Client: The target is an arsenate reductase family protein.

Its sequence: MTPLFLQYPACSTCQKAKKWLIENNIEYTNRLIVEDNPTVEELKAWIPRSGLPIKKFFNTSGLVYKELKLSEKLPSMTEEEQIALLATNGKLVKRPLVVTDSFVLVGFKPDEWEKLK

The starting minibinder: DEELLRQIDRMMEFIIRLIKSIRDRRKRRRYEFIYDMFEDLYTLAQRLNGDDDGDDDGDDDGDGDDDGDDNARRLRRIRSRYRRARIALRRALQ

Predicted complex (target, then binder):
Amino acid sequence: MTPLFLQYPACSTCQKAKKWLIENNIEYTNRLIVEDNPTVEELKAWIPRSGLPIKKFFNTSGLVYKELKLSEKLPSMTEEEQIALLATNGKLVKRPLVVTDSFVLVGFKPDEWEKLK
Amino acid sequence: DEELLRQIDRMMEFIIRLIKSIRDRRKRRRYEFIYDMFEDLYTLAQRLNGDDDGDDDGDDDGDGDDDGDDNARRLRRIRSRYRRARIALRRALQ
Repeated sequence: MTPLFLQYPACSTCQKAKKWLIENNIEYTNRLIVEDNPTVEELKAWIPRSGLPIKKFFNTSGLVYKELKLSEKLPSMTEEEQIALLATNGKLVKRPLVVTDSFVLVGFKPDEWEKLK
Repeated sequence: DEELLRQIDRMMEFIIRLIKSIRDRRKRRRYEFIYDMFEDLYTLAQRLNGDDDGDDDGDDDGDGDDDGDDNARRLRRIRSRYRRARIALRRALQ
């Protein structure tokens, strides 16, 4: 499977991640995380594949996250409610993401992204 | 640096409060873009502080002999971009 790269072009971290992929000759399928946001079914598959807690999929520094005061609300929400919430607005989702058949990478961390080579 | 994180966080909080009073969609989007600039800097600064939620900028091809200088260079770049984001905010407020 060609890695799926979900990114937000206005985000400089996403621009640097894209440059890293190109410089390392890693082919990828581009997806705009805000306009073509992850679905409930995708998130249900991706979150366990990442090995990370669901909270890592939230863009906690993001404007929407802070406007909704999610730091206070998430502890009282079920996992299903959190997934449904993430699927409503791509600005809530941590970016960039890389999705493969075997793993999912959350946020740009070059040492962790070495798995793509 | 904890002080830089606090400075960036204060700017983000200011913009959140500002946006609540803005009804013009075009002006609101301008402030949202400026918020994104500070948000990027916040995540980079978190990483520099060792926070798990932070992002790496990917530019650190360090020499291996001089670890402290790499962090100082990253900090200087963040501070420079912080000043540019502050200028963009001032212009938007005019």

Where do they meet?

Consultant: The site includes the target's Ser61, Gly62 and Leu63, the charged Lys66, Glu67, Lys91 and Arg95, and a patch around Ser12. The binder approaches with its first two helices and an acidic loop. All structures and outcomes here are computed predictions, not measurements.

Client: The first round makes E32H, Y35M and D40G in helix 2, and R81L in helix 3. On the target, Glu32 meets Leu63 and Lys91, Tyr35 spans Ser61 to Leu63, Asp40 hydrogen-bonds to Ser12, and Arg81 grazes it. Do these replacements undermine what the design does well?

Consultant: Yes, they are predicted to undermine it severely. No reliable binding arrangement emerges, and the four effects cannot be separated. The start remains the template, the best design so far.

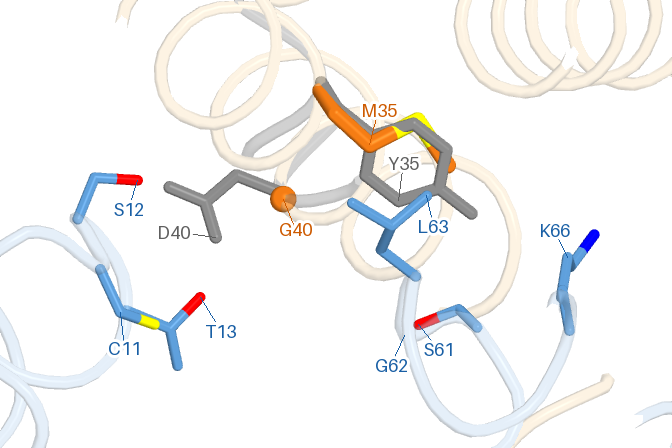
Y35M and D40G are overlaid on the earlier pose, with old side chains gray, new ones orange, and target residues, including Ser12 and Leu63, blue. Dashes in these pictures mark polar contacts in a single prediction; some don't hold up in repeat predictions, and the text doesn't count them.

Client: Binder Ile16, in helix 1, rests against target Lys66. Would binding be better or worse after I16V?

Consultant: Better, by prediction, so this becomes the template. Val16 touches both target Leu63 and Lys66, although binder Asp9 loses its salt bridge to that lysine. The smaller side chain may let the helix settle more snugly.

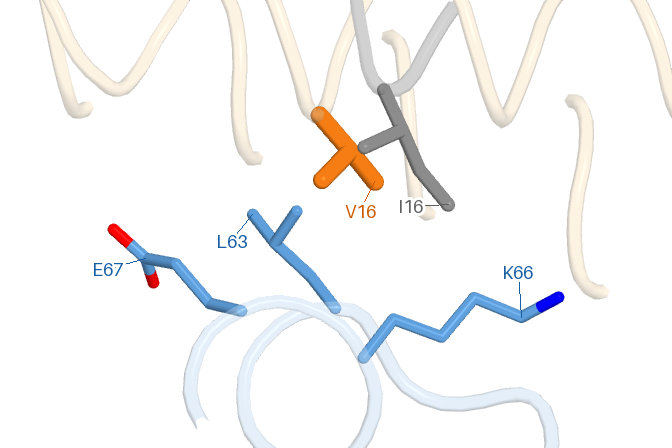
I16V is shown with target Leu63, Lys66 and Glu67.

Client: Next come K20Q, Y35N, E39L and D40V. Binder Lys20 lies near target Lys69, while Glu39, between Tyr35 and Asp40, bonds to target Asn59, Ser61, Gly62 and Arg95. Would you estimate that this strengthens, weakens or preserves binding?

Consultant: Weakens it greatly, by this estimate, leaving no dependable pose. Leucine cannot supply glutamate's polar bonds, which may be part of the cause.

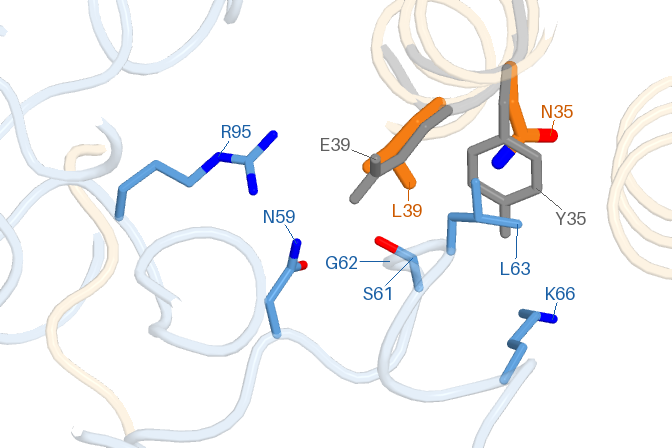
E39L and Y35N are overlaid on the earlier pose near target Ser61, Leu63 and Arg95.

Client: Asp55, in the binder's loop, brushes target Phe108 and Lys109. Does D55L undermine the template?

Consultant: No, predicted binding keeps pace. Leu55 leans on target Lys109, while binder Asp59 loses its salt bridge to target Lys16. A tie leaves the template unchanged.

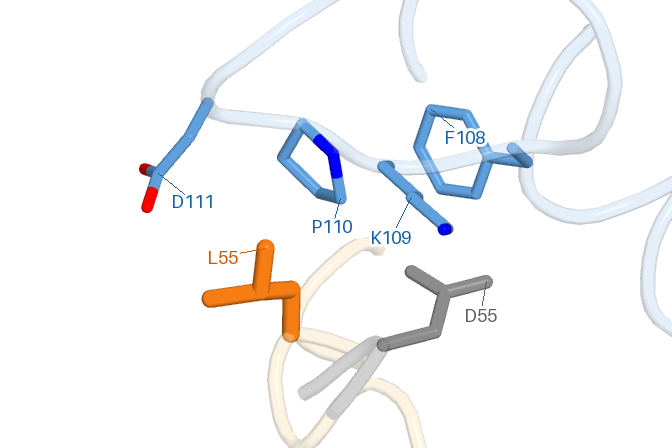
D55L is shown with target Phe108 and Lys109.

Client: Binder Ile19 touches target Leu63, Arg28 pairs with target Glu67, Asp40 holds target Ser12, and Asp57 skims target Lys16 and Phe108. Is binding better or worse after I19M, R28K, D40S and D57T?

Consultant: Much worse, apparently, as the prediction cannot place the binder with confidence. Serine lacks Asp40's charge and reach, but any of the four could contribute.

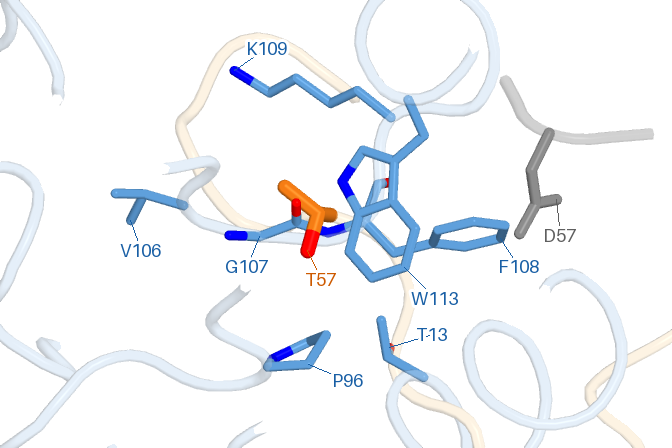
D57T is overlaid on the earlier pose near target Thr13, Phe108 and Lys109.

Client: V16Y, Y35N and D40E alter contacts with target Leu63, Lys66 and Ser12, and R47Y changes a helix 2 residue with no steady partner. Does the set strengthen, weaken or preserve binding?

Consultant: Weakens it sharply, by this estimate, with no trustworthy arrangement. Tyrosine might crowd the space valine fits, and asparagine would offer less packing surface than a ring.

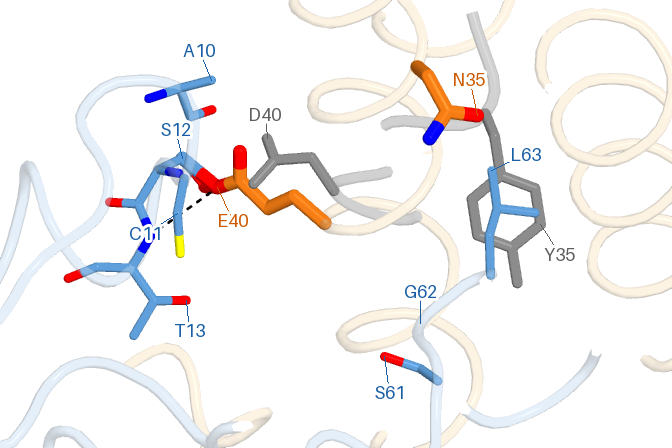
D40E and Y35N are shown with target Ser12, Ser61 and Leu63.

Client: Binder Asp36 hydrogen-bonds to target Tyr8. Does D36Q undermine the template when joined by E39D and D40E at the neighbouring polar contacts, and D55N in the loop?

Consultant: Yes, badly, in the prediction, and the pose becomes uncertain. Positions 39 and 40 stay acidic, so side-chain length may matter, though neither is isolated here.

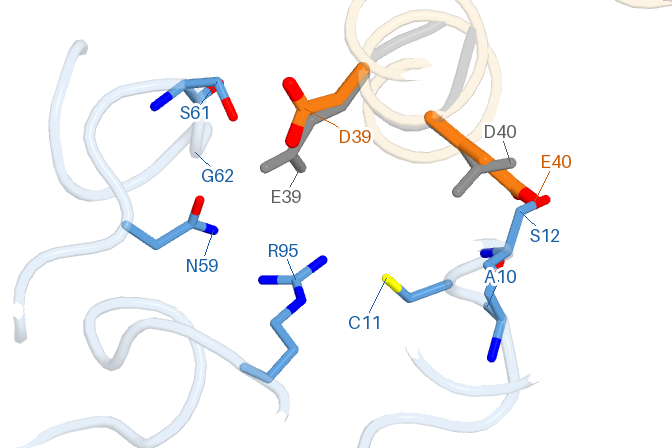
E39D and D40E are overlaid on the earlier pose near target Ser12, Ser61 and Arg95.

Client: Take binder Glu39 alone, with its hydrogen bonds to target Asn59, Ser61 and Gly62 and its salt bridge to Arg95. Is binding better or worse after E39N?

Consultant: Far worse, the prediction says, with no settled pose. Asparagine is shorter and neutral, so it probably cannot span that network or balance the arginine.

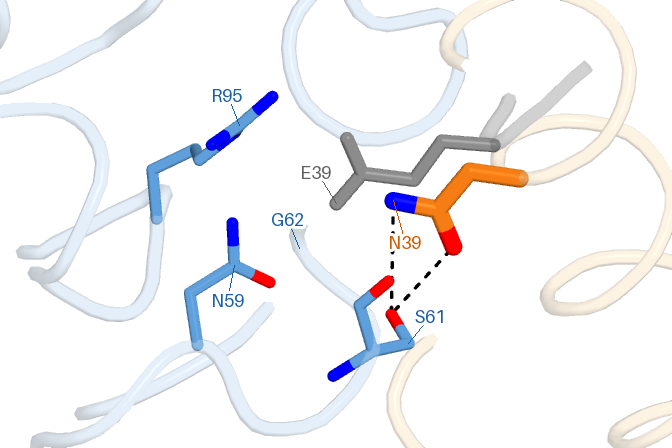
E39N is shown with target Asn59, Ser61, Gly62 and Arg95.

Client: Gly58, in the binder's loop, has no lasting target contact. What is your best estimate for G58L: does it strengthen, weaken or preserve binding?

Consultant: Preserves it, by this estimate. Leu58 finds no partner either, which may explain the tie, although binder Val16 and Asp59 stop resting on target Leu63 and Lys16, respectively.

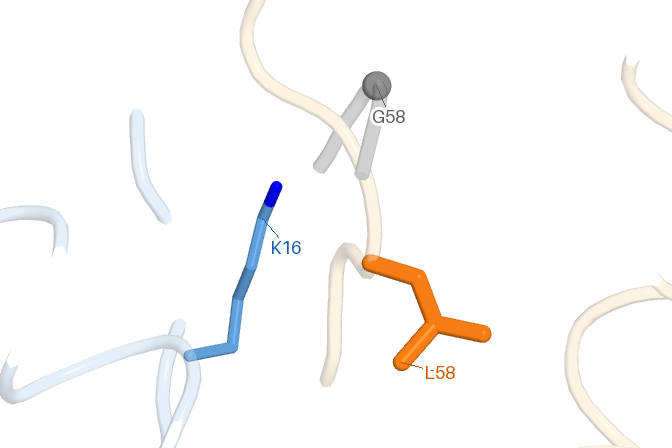
G58L is shown near target Lys16, with the old binder overlaid on the new pose.

Client: Next door, binder Asp57 grazes target Lys16 and Phe108. Does D57M undermine the template?

Consultant: No, it is expected to keep pace. Met57 makes no stable contact, and binder Asp59 lets go of target Lys16, suggesting these loop contacts contribute little.

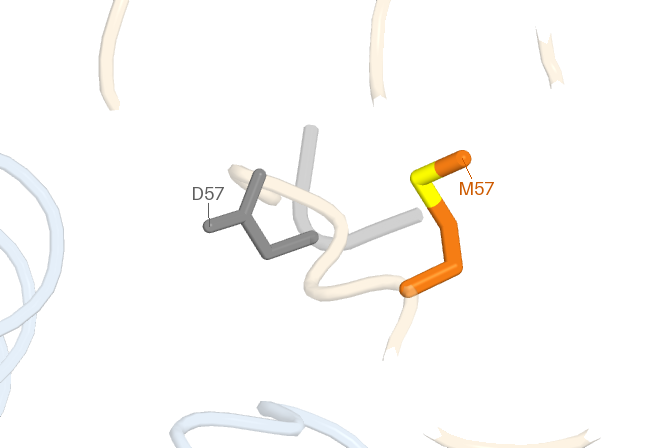
D57M is shown with the old binder overlaid on the new pose and no target residue close enough to draw.

Client: This round combines R28Q, E39D, D40G and T43S in helix 2. The first three change partners of target Glu67, Arg95 and Ser12, while Thr43 skims target Thr13 and Ser61. Better or worse?

Consultant: Much worse, apparently, with no convincing predicted pose. Shortening Glu39 while removing Asp40's side chain plausibly disrupts adjacent hydrogen bonds.

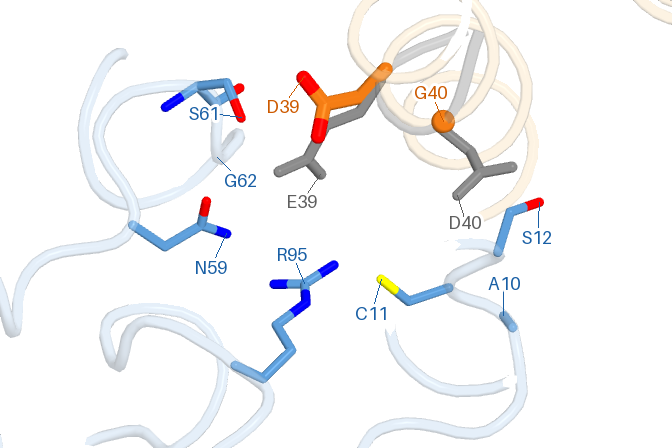
E39D and D40G are overlaid on the earlier pose near target Ser12, Asn59 and Arg95.

Client: Lys20, in binder helix 1, sits near the like charge of target Lys69. Does K20Q alone strengthen, weaken or preserve binding?

Consultant: Preserves it, by this estimate. Gln20 has no regular partner, and any repulsion it removes is probably minor. The template still carries only I16V.

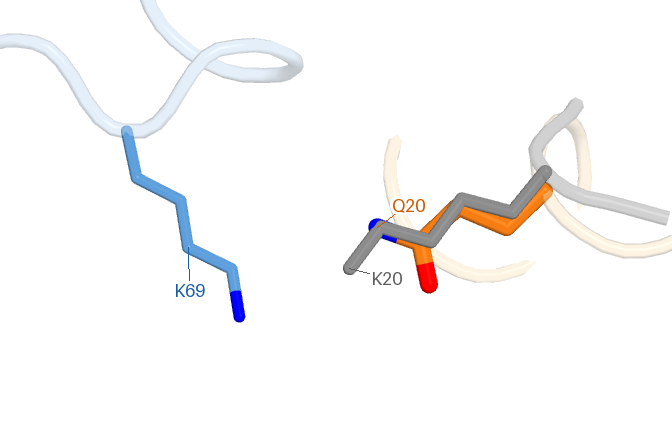
K20Q is shown with target Lys69.

Client: Binder Ile19 contacts target Leu63, Thr43 lightly meets target Thr13 and Ser61, and Tyr42 and Asp56 have no steady partners. Do I19V, Y42F, T43N and D56E undermine the template?

Consultant: No, they are predicted to build on it, and all four enter the template. Val19 keeps target Leu63, Asn43 brushes target Ser61, and Phe42 and Glu56 remain unengaged. Binder Lys20 now rests against target Glu67. A smaller residue at 19 might ease helix 1 into place, but no single replacement can take the credit.

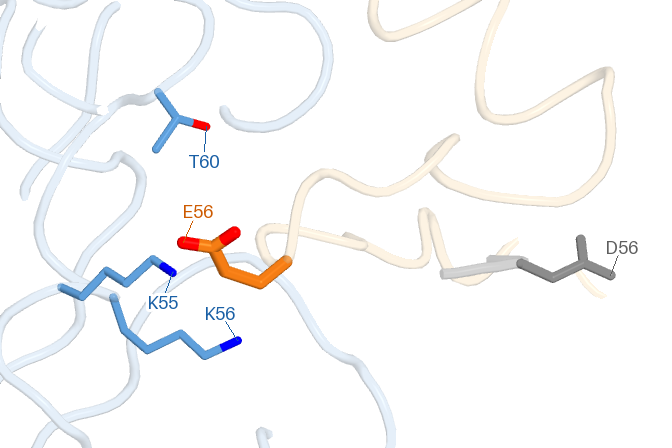
D56E is shown near target Lys55, Lys56 and Thr60, with the old binder overlaid on the new pose.

Client: Binder Tyr35 covers target Gly62 and Leu63 and hydrogen-bonds to the Ser61 backbone. Would binding be better or worse after Y35D?

Consultant: Far worse, by prediction, and no reliable pose remains. Aspartate probably falls short of that backbone and puts charge where a ring covers nonpolar surface.

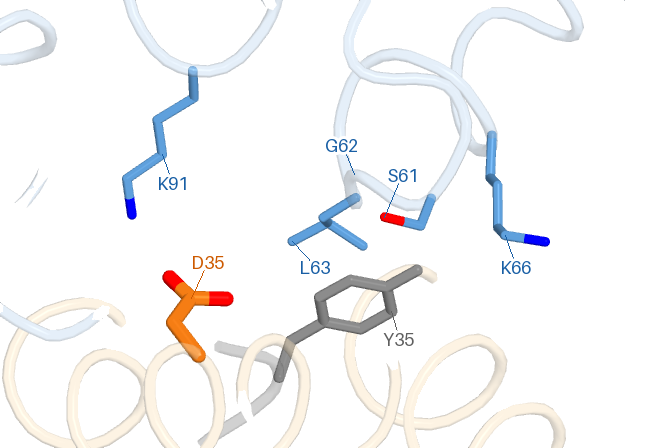
Y35D is overlaid on the earlier pose near target Ser61, Gly62 and Leu63.

Client: Binder Lys20 touches target Glu67, and Glu32 meets target Leu63 and pairs with Lys91. The binder's own Asp60 and Gly62 lack steady contacts. Do K20W, E32F, D60W and G62V strengthen, weaken or preserve binding?

Consultant: They weaken it greatly, by this estimate. Trp20 bonds to target Glu67's backbone and lies against Lys69, Phe32 meets target Leu63 and Val64, Trp60 reaches target Lys16, and Val62 stays free. These added contacts do not explain the decline, though losing the salt bridge to target Lys91 might contribute.

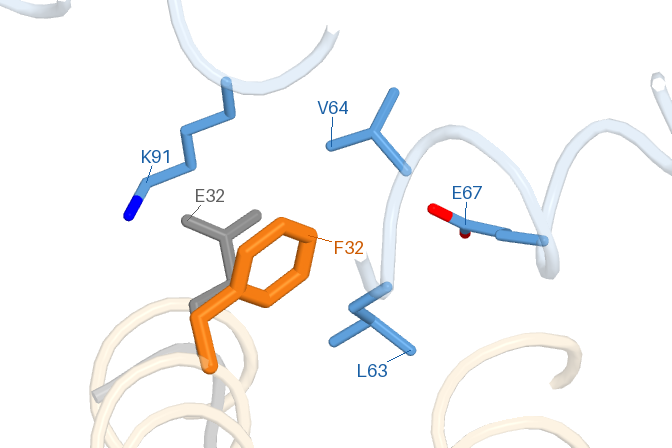
E32F is shown with target Leu63, Val64, Glu67 and Lys91.

Client: Now that binder Lys20 touches target Glu67 while staying near Lys69, does K20Q undermine the template?

Consultant: No, computed binding keeps pace, and the template retains lysine. Gln20 only grazes target Glu67, so that contact seems dispensable.

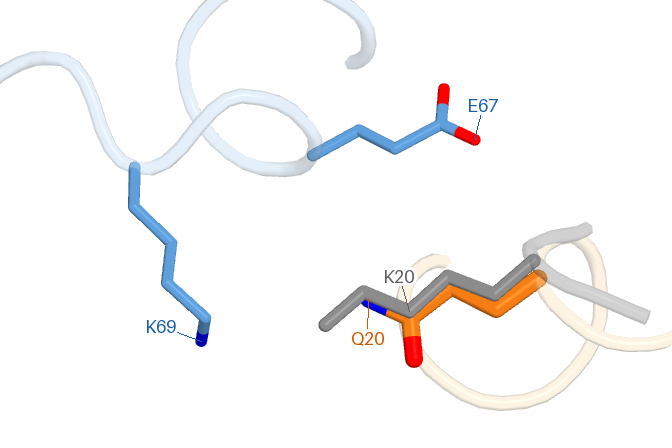
K20Q is shown with target Glu67 and Lys69.

Client: Binder Met12 skims target Ser61 and Lys66, Glu39 and Asp40 bond around target Ser61 and Ser12, and Asp59 is now unengaged. Better or worse after M12I, E39G, D40Q and D59S?

Consultant: Much worse, apparently, with the modelled placement uncertain. Glycine removes the whole Glu39 side chain, a likely cause given E39N.

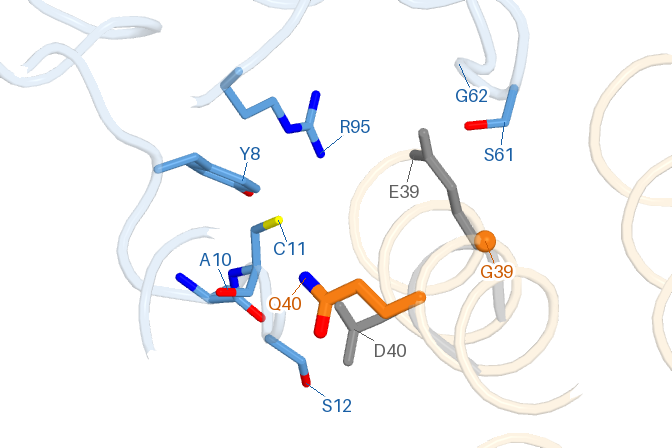
E39G and D40Q are overlaid on the earlier pose near target Ser12, Ser61 and Arg95.

Client: Binder Tyr35 covers target Gly62 and Leu63, Asp36 engages target Tyr8 and Lys91, Asp40 holds target Ser12, and Asp60 is free. Do Y35W, D36E, D40F and D60T strengthen, weaken or preserve binding?

Consultant: They weaken it severely, by this estimate, giving no dependable arrangement. Three larger side chains may not fit this closely bonded face of helix 2.

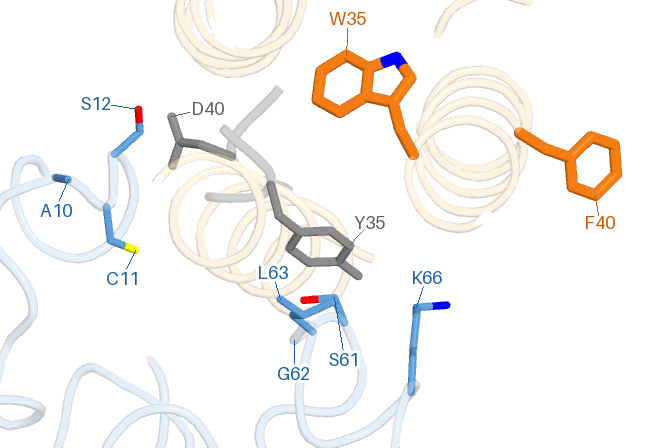
Y35W and D40F are overlaid on the earlier pose near target Ser12, Gly62 and Leu63.

Client: Which design comes out best overall?

Consultant: The template carrying I16V, I19V, Y42F, T43N and D56E. It is predicted to bind far better than the start, with a confidently modelled interface.

Its sequence: DEELLRQIDRMMEFIVRLVKSIRDRRKRRRYEFIYDMFEDLFNLAQRLNGDDDGDEDGDDDGDGDDDGDDNARRLRRIRSRYRRARIALRRALQ

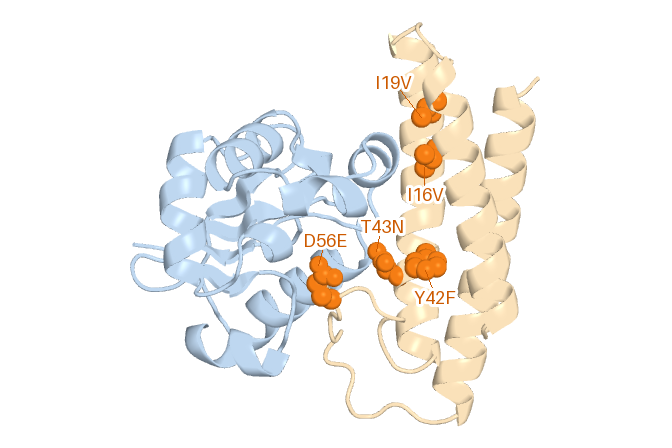
The final complex shows the target in pale blue, the binder in pale orange, and side chains differing from the start as orange spheres.

Client: What does this target want from a binder?

Consultant: The predictions favor a precisely fitted helix 2. The clearest needs, each supported by a single replacement, are tyrosine at 35, covering target Gly62 and Leu63 while bonding to Ser61, and glutamate at 39, reaching target Asn59, Ser61, Gly62 and Arg95. Binder Glu32, Asp36 and Asp40 supply acidic partners for target Lys91, Tyr8 and Ser12, and Arg28 pairs with target Glu67. These four change only in combinations, so their individual importance is less certain.

On helix 1, the predictions favor compact nonpolar side chains against target Leu63: valine at 16, and possibly at 19. Single hydrophobic replacements in the loop, or neutralizing binder Lys20, bring no expected gain. They argue against shortening or neutralizing the acids on helix 2's binding face, replacing Tyr35, or adding several bulky aromatics just to make more contact.